Q: The target is a CDI immunity protein domain-containing protein from Ruminococcus, possibly just one domain of it.

Target sequence: MVYKDRDISPEARKFYRMLKARPAQFLGCECITFLRTYMDGMVTADRLFNGTKNIIIPYGFTDFVEWYYGDNTCQDCFECVLKAEVDEKKALDKWFSLLDEYLTALGYDPIEMIQQ

Starting binder, 93 residues: MSKKRIRIKVVGDDDDDDDVMDKVEEPFLDFMEVVRDGDPTKESLKKFADKIKKGFPDDTFVKASMIDPNKIMVVVDDDDDLTFFFFAFEDED

Predicted starting complex, target first:
């Protein structure tokens, strides 16, 4: 058995690549608080319209982030990163850095840059 | 002796975590002797993961990753039984 069932969906990877390239265009600002809201909307829409659970945030990522910072009092991974980094833009950048680290540690590819 | 504190967190399925810990304990103790004398390296992490893998069937996926100079994550995927080991080595001041 391979990890394929626990990797983020191809659709989520495509979204993350676009978001990393132009975060302000998609979120309205370079801030992790907007990312959290945007992601909540995506998850809700997937459940309402598709009846499936796309893997958007990888399994165990919140646990990884809480461990990384030594802080298990956060409601989610976004709050945990923002609490530690303080600056909204730095937290957004760090969130993506942590996502790449986590995916790689699981044996998956990091978020690829958009091919030309 | 111990200039570093170690935080360990285990995250896995509701299966028998004691069995998994038994297989990791000896490699972990060996690894602790290595990091007592210095920081972990890519080479020492690979040896750590290889020792863990020997306690599991040959087709088990085991990977140790250095997240920070003082943080290590070990993933063990044993046929849908996924276990994470999180190690943090904190300097004692």
């Amino acid at each position: 058995m391979v990890y394929k069932d626990r990797d983020i969906s191809p659709e989520a990877r495509k979204f993350y690549r676009m978001l990393k390239a132009r975060p302000a265009q998609f979120l309205g600002c370079e801030c992790i608080t907007f990312l959290r809201t945007y992601m909540d909307g995506m998850v809700t829409a997937d459940r309402l319209f598709n009846g499936t659970k796309n893997i958007i945030i990888p399994y165990g990522f919140t646990d990884f982030v809480e461990w990384y910072y030594g802080d298990n009092t956060c409601q989610d991974c976004f709050e945990c990163v923002l609490k530690a980094e303080v600056d909204e833009k730095k937290a957004l950048d760090k969130w993506f850095s942590l996502l790449d680290e986590y995916l790689t540690a699981l044996g998956y590819d990091p978020i690829e840059m958009i091919q030309q | 002796m111990s200039k570093k504190r170690i935080r360990i967190k285990v995250v896995g399925d509701d299966d028998d975590d004691d069995d998994v810990m038994d297989k990791v304990e000896e490699p972990f103790l060996d690894f602790m002797e290595v990091v007592r004398d210095g920081d972990p390296t890519k080479e020492s992490l690979k040896k750590f993961a290889d020792k863990i893998k020997k306690g599991f069937p040959d087709d088990t996926f085991v990977k140790a990753s250095m997240i920070d100079p003082n943080k290590i994550m070990v993933v063990v995927d044993d046929d849908d039984d996924l276990t994470f080991f999180f190690f943090a080595f904190e300097d004692e001041d």

How does this binder sit?

A: It lays three strands against the target's helices. Binder I67, M73 and F86 gather around target F64, with W67 alongside, while binder V75 and F84 meet target L106. Binder L82 reaches target R6 and Y59. All structures and changes in binding here are predictions, not measurements.

Q: Take D13N with D68K. Binder D13, in a loop, has no lasting target contact; D68, on strand 2, touches and hydrogen-bonds to target Y68. Is the mutant predicted to attach better?

A: Yes, and it becomes the parent. Binder K68 lies against target Y68 and bonds to its backbone, N13 grazes target Y59, and binder K71 gains a bond to target W67's backbone. Shedding two negative charges may suit this acidic target, though neither mutation can be credited alone.

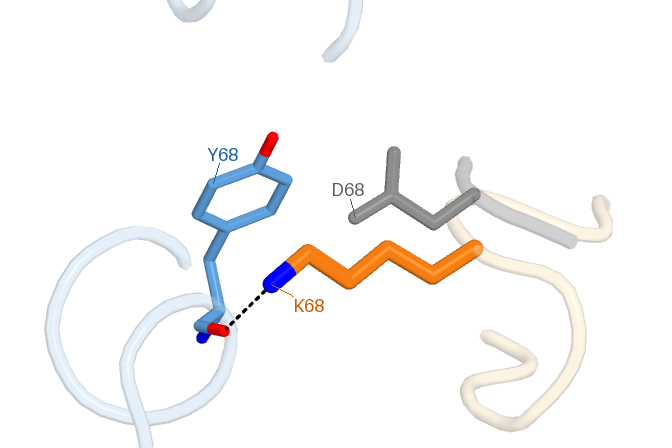
D68K beside target Y68, with the old side chain gray, the new one orange and target residues blue. These views use one predicted model apiece and draw its polar contacts as dashes; a bond that most other predictions lack is treated as absent in the text.

Q: Next are K68M and F86L. Besides K68's hold on target Y68, these involve F86 on strand 4, which covers target D63, F64 and W67. Is the pair expected to enhance or reduce affinity?

A: Expected to reduce it greatly, so the parent stays. Binder M68 still touches target Y68 but loses the hydrogen bond, and L86 no longer reaches target D63. Leucine probably fills this aromatic patch less well, though the lost charge could also matter.

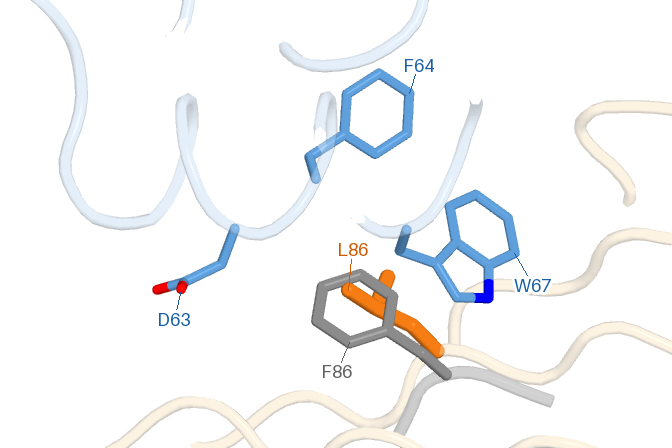
F86L beside target D63, F64 and W67.

Q: Binder D81, in a loop, only brushes target R6, while F86 covers that aromatic patch. Does D81R with F86V favour or disfavour predicted binding?

A: It strongly disfavours it and is dropped. No reliable bound arrangement emerges, so any reason is conjecture: valine may leave a gap, or the new arginine may repel target R6.

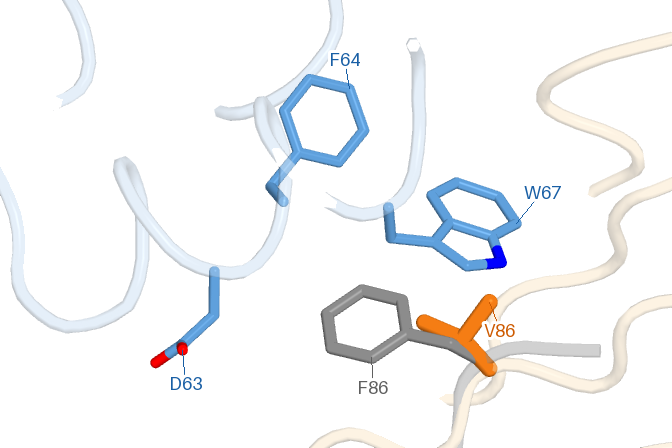
F86V laid onto the parent's pose, beside target D63, F64 and W67.

Q: Binder K63, on strand 2, bonds to target T104's backbone; L82, on strand 4, rests against target R6 and Y59. Is the computed effect of K63R with L82D enhancing, neutral or detrimental?

A: Detrimental, and the parent stands. Binder R63 bonds to target A105's backbone instead and touches L106 and G107 there, while D82 forms a salt bridge with target R6. Binder F61 and M73 lose some packing, which may offset those gains.

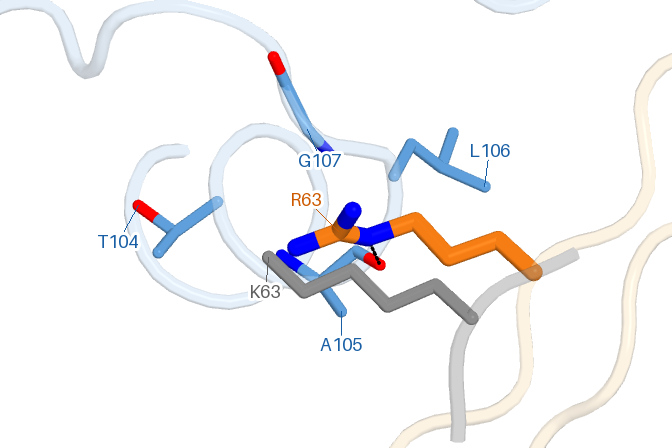
K63R beside target T104, A105, L106 and G107.

Q: Consider K68F with F86L, replacing the lysine bonded to target Y68 and the ring over target F64 and W67. Is predicted binding increased, decreased or unchanged?

A: Greatly decreased, with no dependable pose, so the mutant is discarded. Every replacement of F86 so far has fared badly, suggesting that its ring matters, but each came with another mutation.

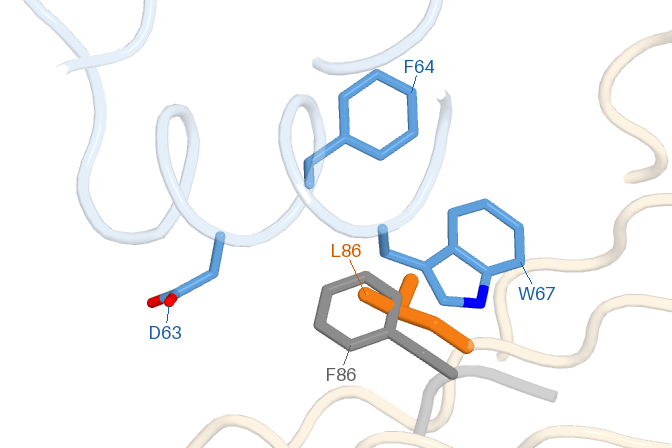
F86L beside target D63, F64 and W67.

Q: Binder D79, in a loop, skims target V2 and K4; L82 leans on target R6 and Y59. True or false: D79G with L82Q changes predicted binding very little.

A: False; it improves, giving a new parent. The backbone of binder G79 hydrogen-bonds to target R6, and Q82 keeps contact with R6 but leaves Y59. Glycine may let the loop bend toward the arginine, and glutamine may suit its polar surroundings; their shares are unresolved.

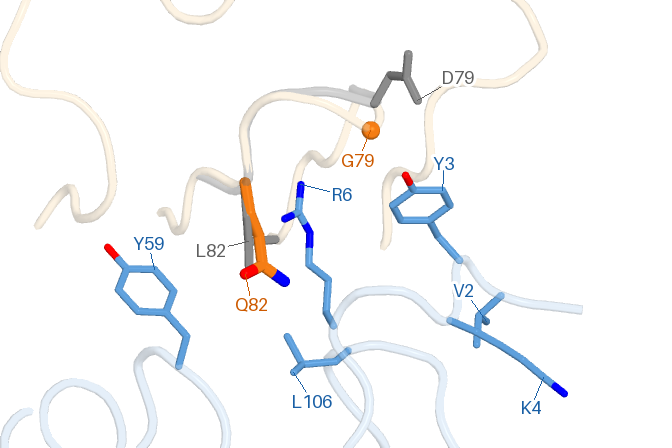
L82Q and D79G near target V2, Y3, K4, R6 and Y59.

Q: Binder G12, on strand 1, makes only glancing contact with target Y59. With G12S alone, should the binder attach better?

A: Yes, the prediction improves, and this becomes the parent. Binder S12 makes a backbone hydrogen bond to target Y59, and N13 settles against that tyrosine. Binder D80 and F87 add backbone bonds to target R6 and W67 respectively. Serine is less flexible than glycine and may steady this stretch.

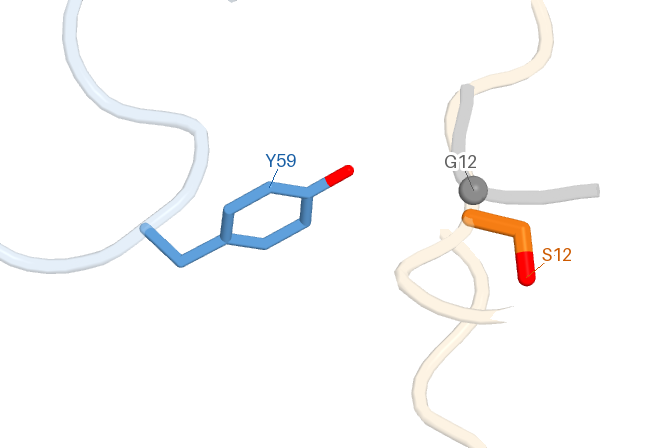
G12S beside target Y59.

Q: Binder N13 now rests on target Y59, and V75, on strand 3, on target L106. Is N13Y with V75L expected to enhance or reduce affinity?

A: Expected to reduce it sharply; neither is kept. Binder Y13 touches target Y59 and G60, and L75 still meets target L106. However, binder S12 and F84 lose their holds on target Y59, suggesting that the added bulk displaces useful neighbours.

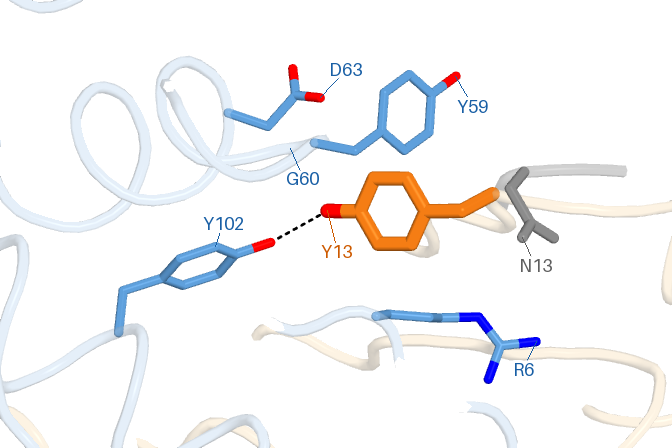
N13Y near target Y59, G60 and D63.

Q: Binder V11, on strand 1, touches target D63, with N13 nearby on target Y59. Do the predictions have V11I with N13D favouring or disfavouring binding?

A: Disfavouring it, so the parent remains. Binder I11 keeps the D63 contact, but D13 only grazes target R6 and Y59. Binder K9 loses its salt bridge to target E66, and the S12 and F87 backbone bonds disappear. A negative charge near the target's acidic helix may be unwelcome, or isoleucine may shift the strand.

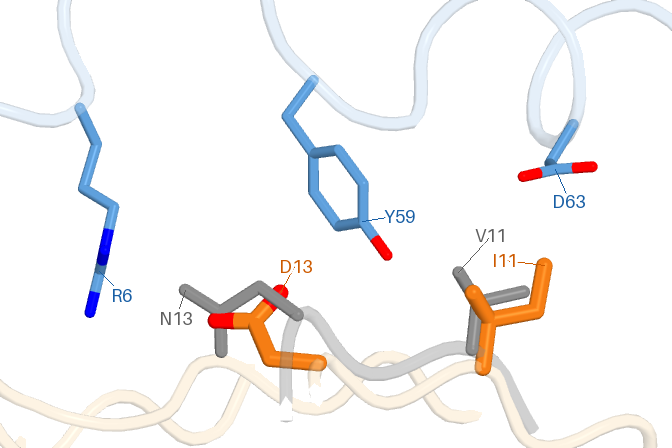
V11I and N13D near target R6, Y59 and D63.

Q: Binder N13 and K68 lie against target Y59 and Y68 respectively. How is N13G with K68L predicted to affect affinity: enhancing, neutral or detrimental?

A: Strongly detrimental, and it is set aside. Binder G13 hardly reaches target Y59, while L68 still touches target Y68. Losing asparagine's packing may hurt, and a hydrophobic contact may be no substitute for lysine's charge.

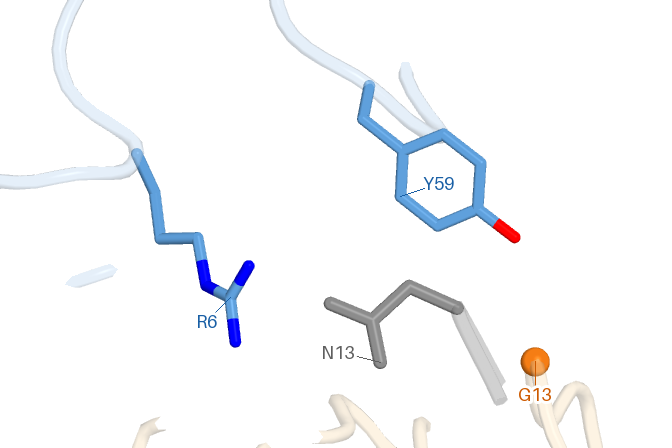
N13G near target R6 and Y59.

Q: Binder F61, on strand 2, nestles among target V2, Y3, L106 and G107. Binder D77, on strand 3, touches target Y3 and forms a salt bridge with R6. Does F61Y with D77E leave computed binding increased, decreased or unchanged?

A: Much decreased, so the parent holds. Binder Y61 bonds to target L106's backbone but loses the other three partners. E77 keeps the salt bridge yet leaves target Y3, and binder D80 loses its bond to target R6. The larger side chains seem to loosen the fit around the target's N-terminus.

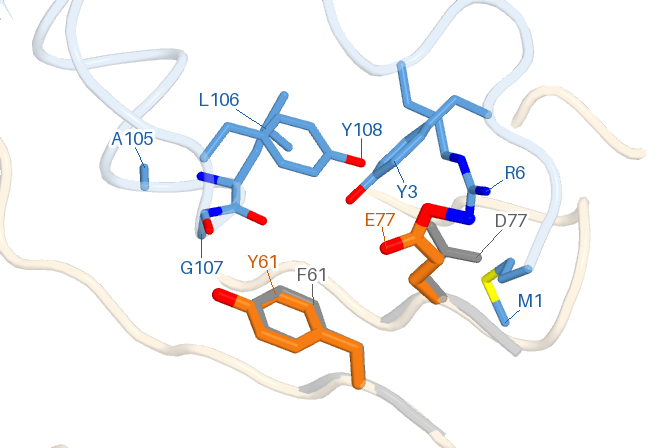
F61Y and D77E near target Y3, R6, L106 and G107.

Q: Binder I67, on strand 2, sits against target F64, W67 and Y68. True or false: I67L makes little difference to predicted binding.

A: False; it deteriorates, and isoleucine stays. Binder L67 keeps all three partners and adds target E101, while binder K68 regains its bond to target Y68 and K71 loses contact with that ring. The contacts don't clearly explain the decline; isoleucine's branching may better suit the strand.

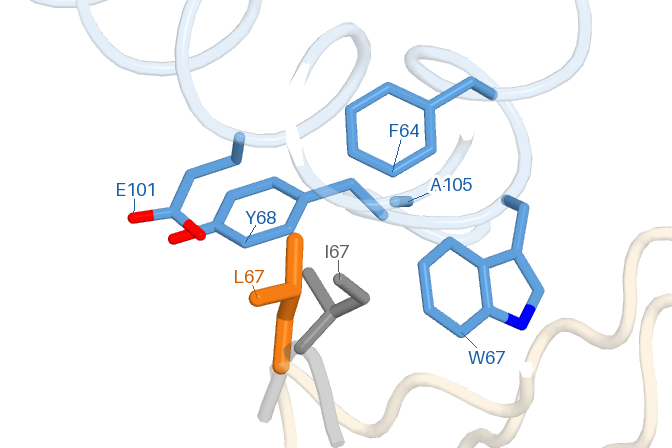
I67L beside target F64, W67, Y68 and E101.

Q: Binder K63 bonds to target T104's backbone and touches A105; binder Q82 lies along target R6. Is K63R with Q82M predicted to attach better?

A: No, less well, so it is not retained. Binder M82 spreads over target Y3, R6 and L106, while R63 keeps the T104 bond but leaves A105. Both mutants carrying R63 fall behind, which casts suspicion on arginine without isolating it.

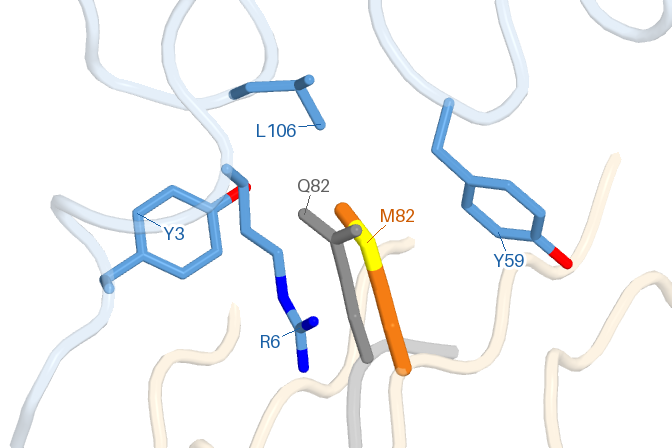
Q82M near target Y3, R6, Y59 and L106.

Q: Binder K68 touches target Y68. Binder K71, on strand 3, lies across target W67 and Y68 and bonds to W67's backbone. Is K68Y with K71H expected to enhance or reduce affinity?

A: Expected to reduce it severely, with no trustworthy pose; the parent is unchanged. Lysines can lay their long chains along aromatic rings while leaving their tips free to bond, which these stiffer replacements may not manage.

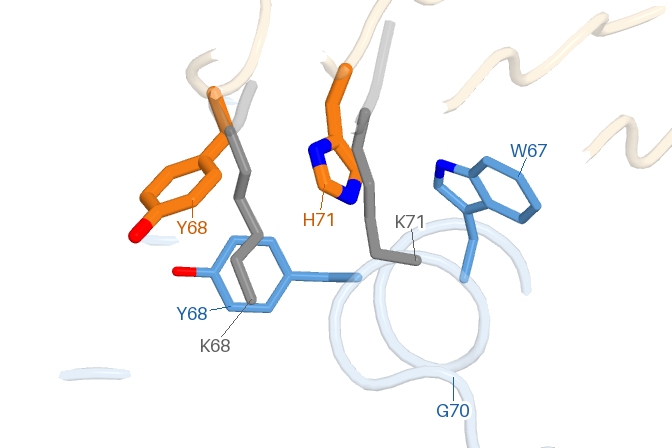
K71H and K68Y near target W67, Y68 and G70.

Q: Binder F28, in helix 1, has no persistent contact with the target. Does F28I favour or disfavour modelled binding?

A: It does neither, and is not adopted. I28 also stays clear of the target, which probably explains the indifference.

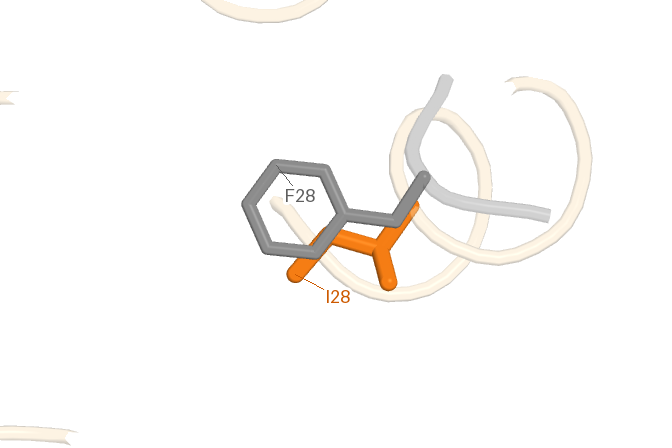
F28I, with no target residue close enough to be drawn.

Q: On strand 4, binder Q82 touches target R6, and F84 spans target Y59, Y102 and L106. Would the predicted effect of Q82L with F84L be enhancing, neutral or detrimental?

A: Neutral, so the parent continues. Binder L84 retains only target Y102, but L82 adds target Y59 to its R6 contact, and binder N13 gains a backbone bond to Y59. These gains may compensate for the missing ring.

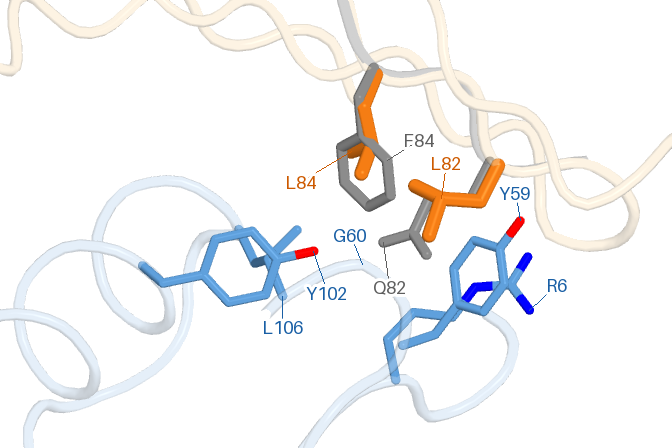
F84L and Q82L near target R6, Y59, Y102 and L106.

Q: Binder I72, on strand 3, scarcely meets target W67, and G79's backbone bonds to target R6. With I72Y and G79K, is predicted binding increased, decreased or unchanged?

A: Decreased, and both are left behind. Binder Y72 remains marginal, while K79 keeps the R6 bond and adds packing and a backbone bond with target Y3. Yet binder F61 loses target Y3, and binder K71 and M73 lose aromatic contacts, so the gain may come at the expense of the wider fit.

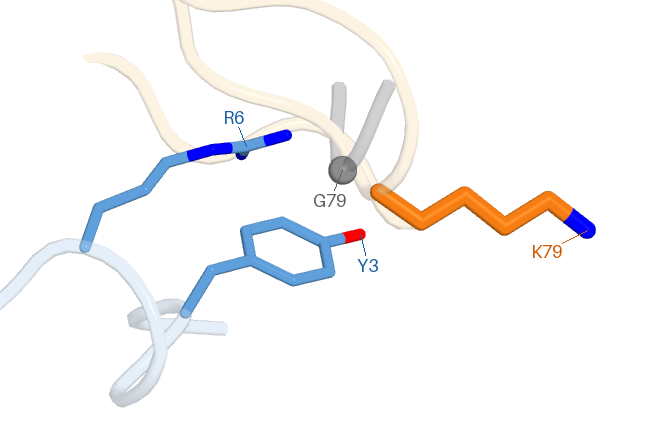
G79K beside target Y3 and R6.

Q: Binder V11 touches target D63, and I67 meets target F64, W67 and Y68. True or false: V11I with I67K barely changes computed binding.

A: False; it worsens, and the parent is kept. Binder I11 adds target Y59. K67 bonds to target Y68's backbone but gives up F64, while binder K68 and K71 lose their packing against Y68. As with leucine, lysine may fit this spot less well than isoleucine, though V11I could contribute.

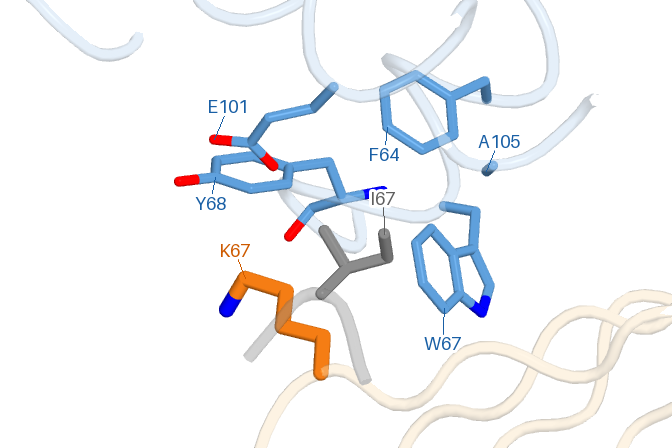
I67K near target F64, W67 and Y68.

Q: Which design is best overall?

A: The one carrying G12S, D13N, D68K, D79G and L82Q. It is predicted to bind far better than the start, with a confidently modelled interface.

Final sequence: MSKKRIRIKVVSNDDDDDDVMDKVEEPFLDFMEVVRDGDPTKESLKKFADKIKKGFPDDTFVKASMIKPNKIMVVVDDGDDQTFFFFAFEDED

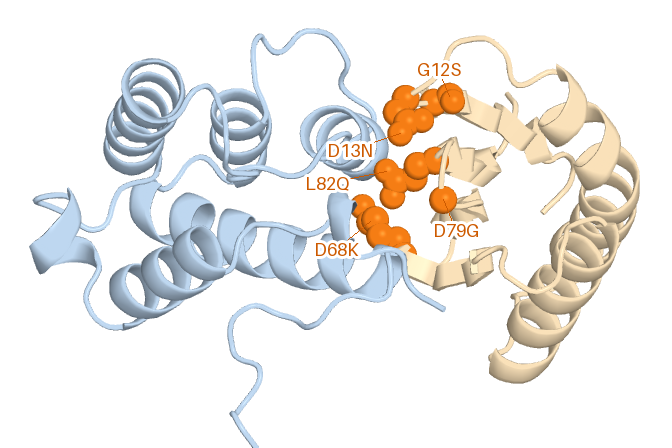
The final complex, with the target pale blue, the binder pale orange and side chains that differ from the start as orange spheres.

Q: What does this target want from a binder?

A: The predictions favour a closely fitted hydrophobic centre: binder I67, M73 and F86 against target F64 and W67, V75 against target L106, and F61 between that leucine and the target's N-terminus. Binder F84 covers target Y59, Y102 and L106, although leucine is tolerated there alongside L82.

Around this centre, they favour lysines at binder 68 and 71 beside target W67 and Y68, and at 63 near target T104, with binder K9 pairing with target D63 and E66. Small polar residues at binder 12 and 13 suit target Y59, while binder D77, G79 and Q82 suit target R6.

They discourage shrinking binder F86, replacing I67, putting hydrophobic or aromatic residues at 68, and enlarging 11, 61, 63, 75 or 77. Most of that evidence comes from paired mutations; only the gain from G12S, the loss from I67L and the neutrality of F28I are isolated. An extra contact often fails to improve predicted binding when neighbouring ones are lost.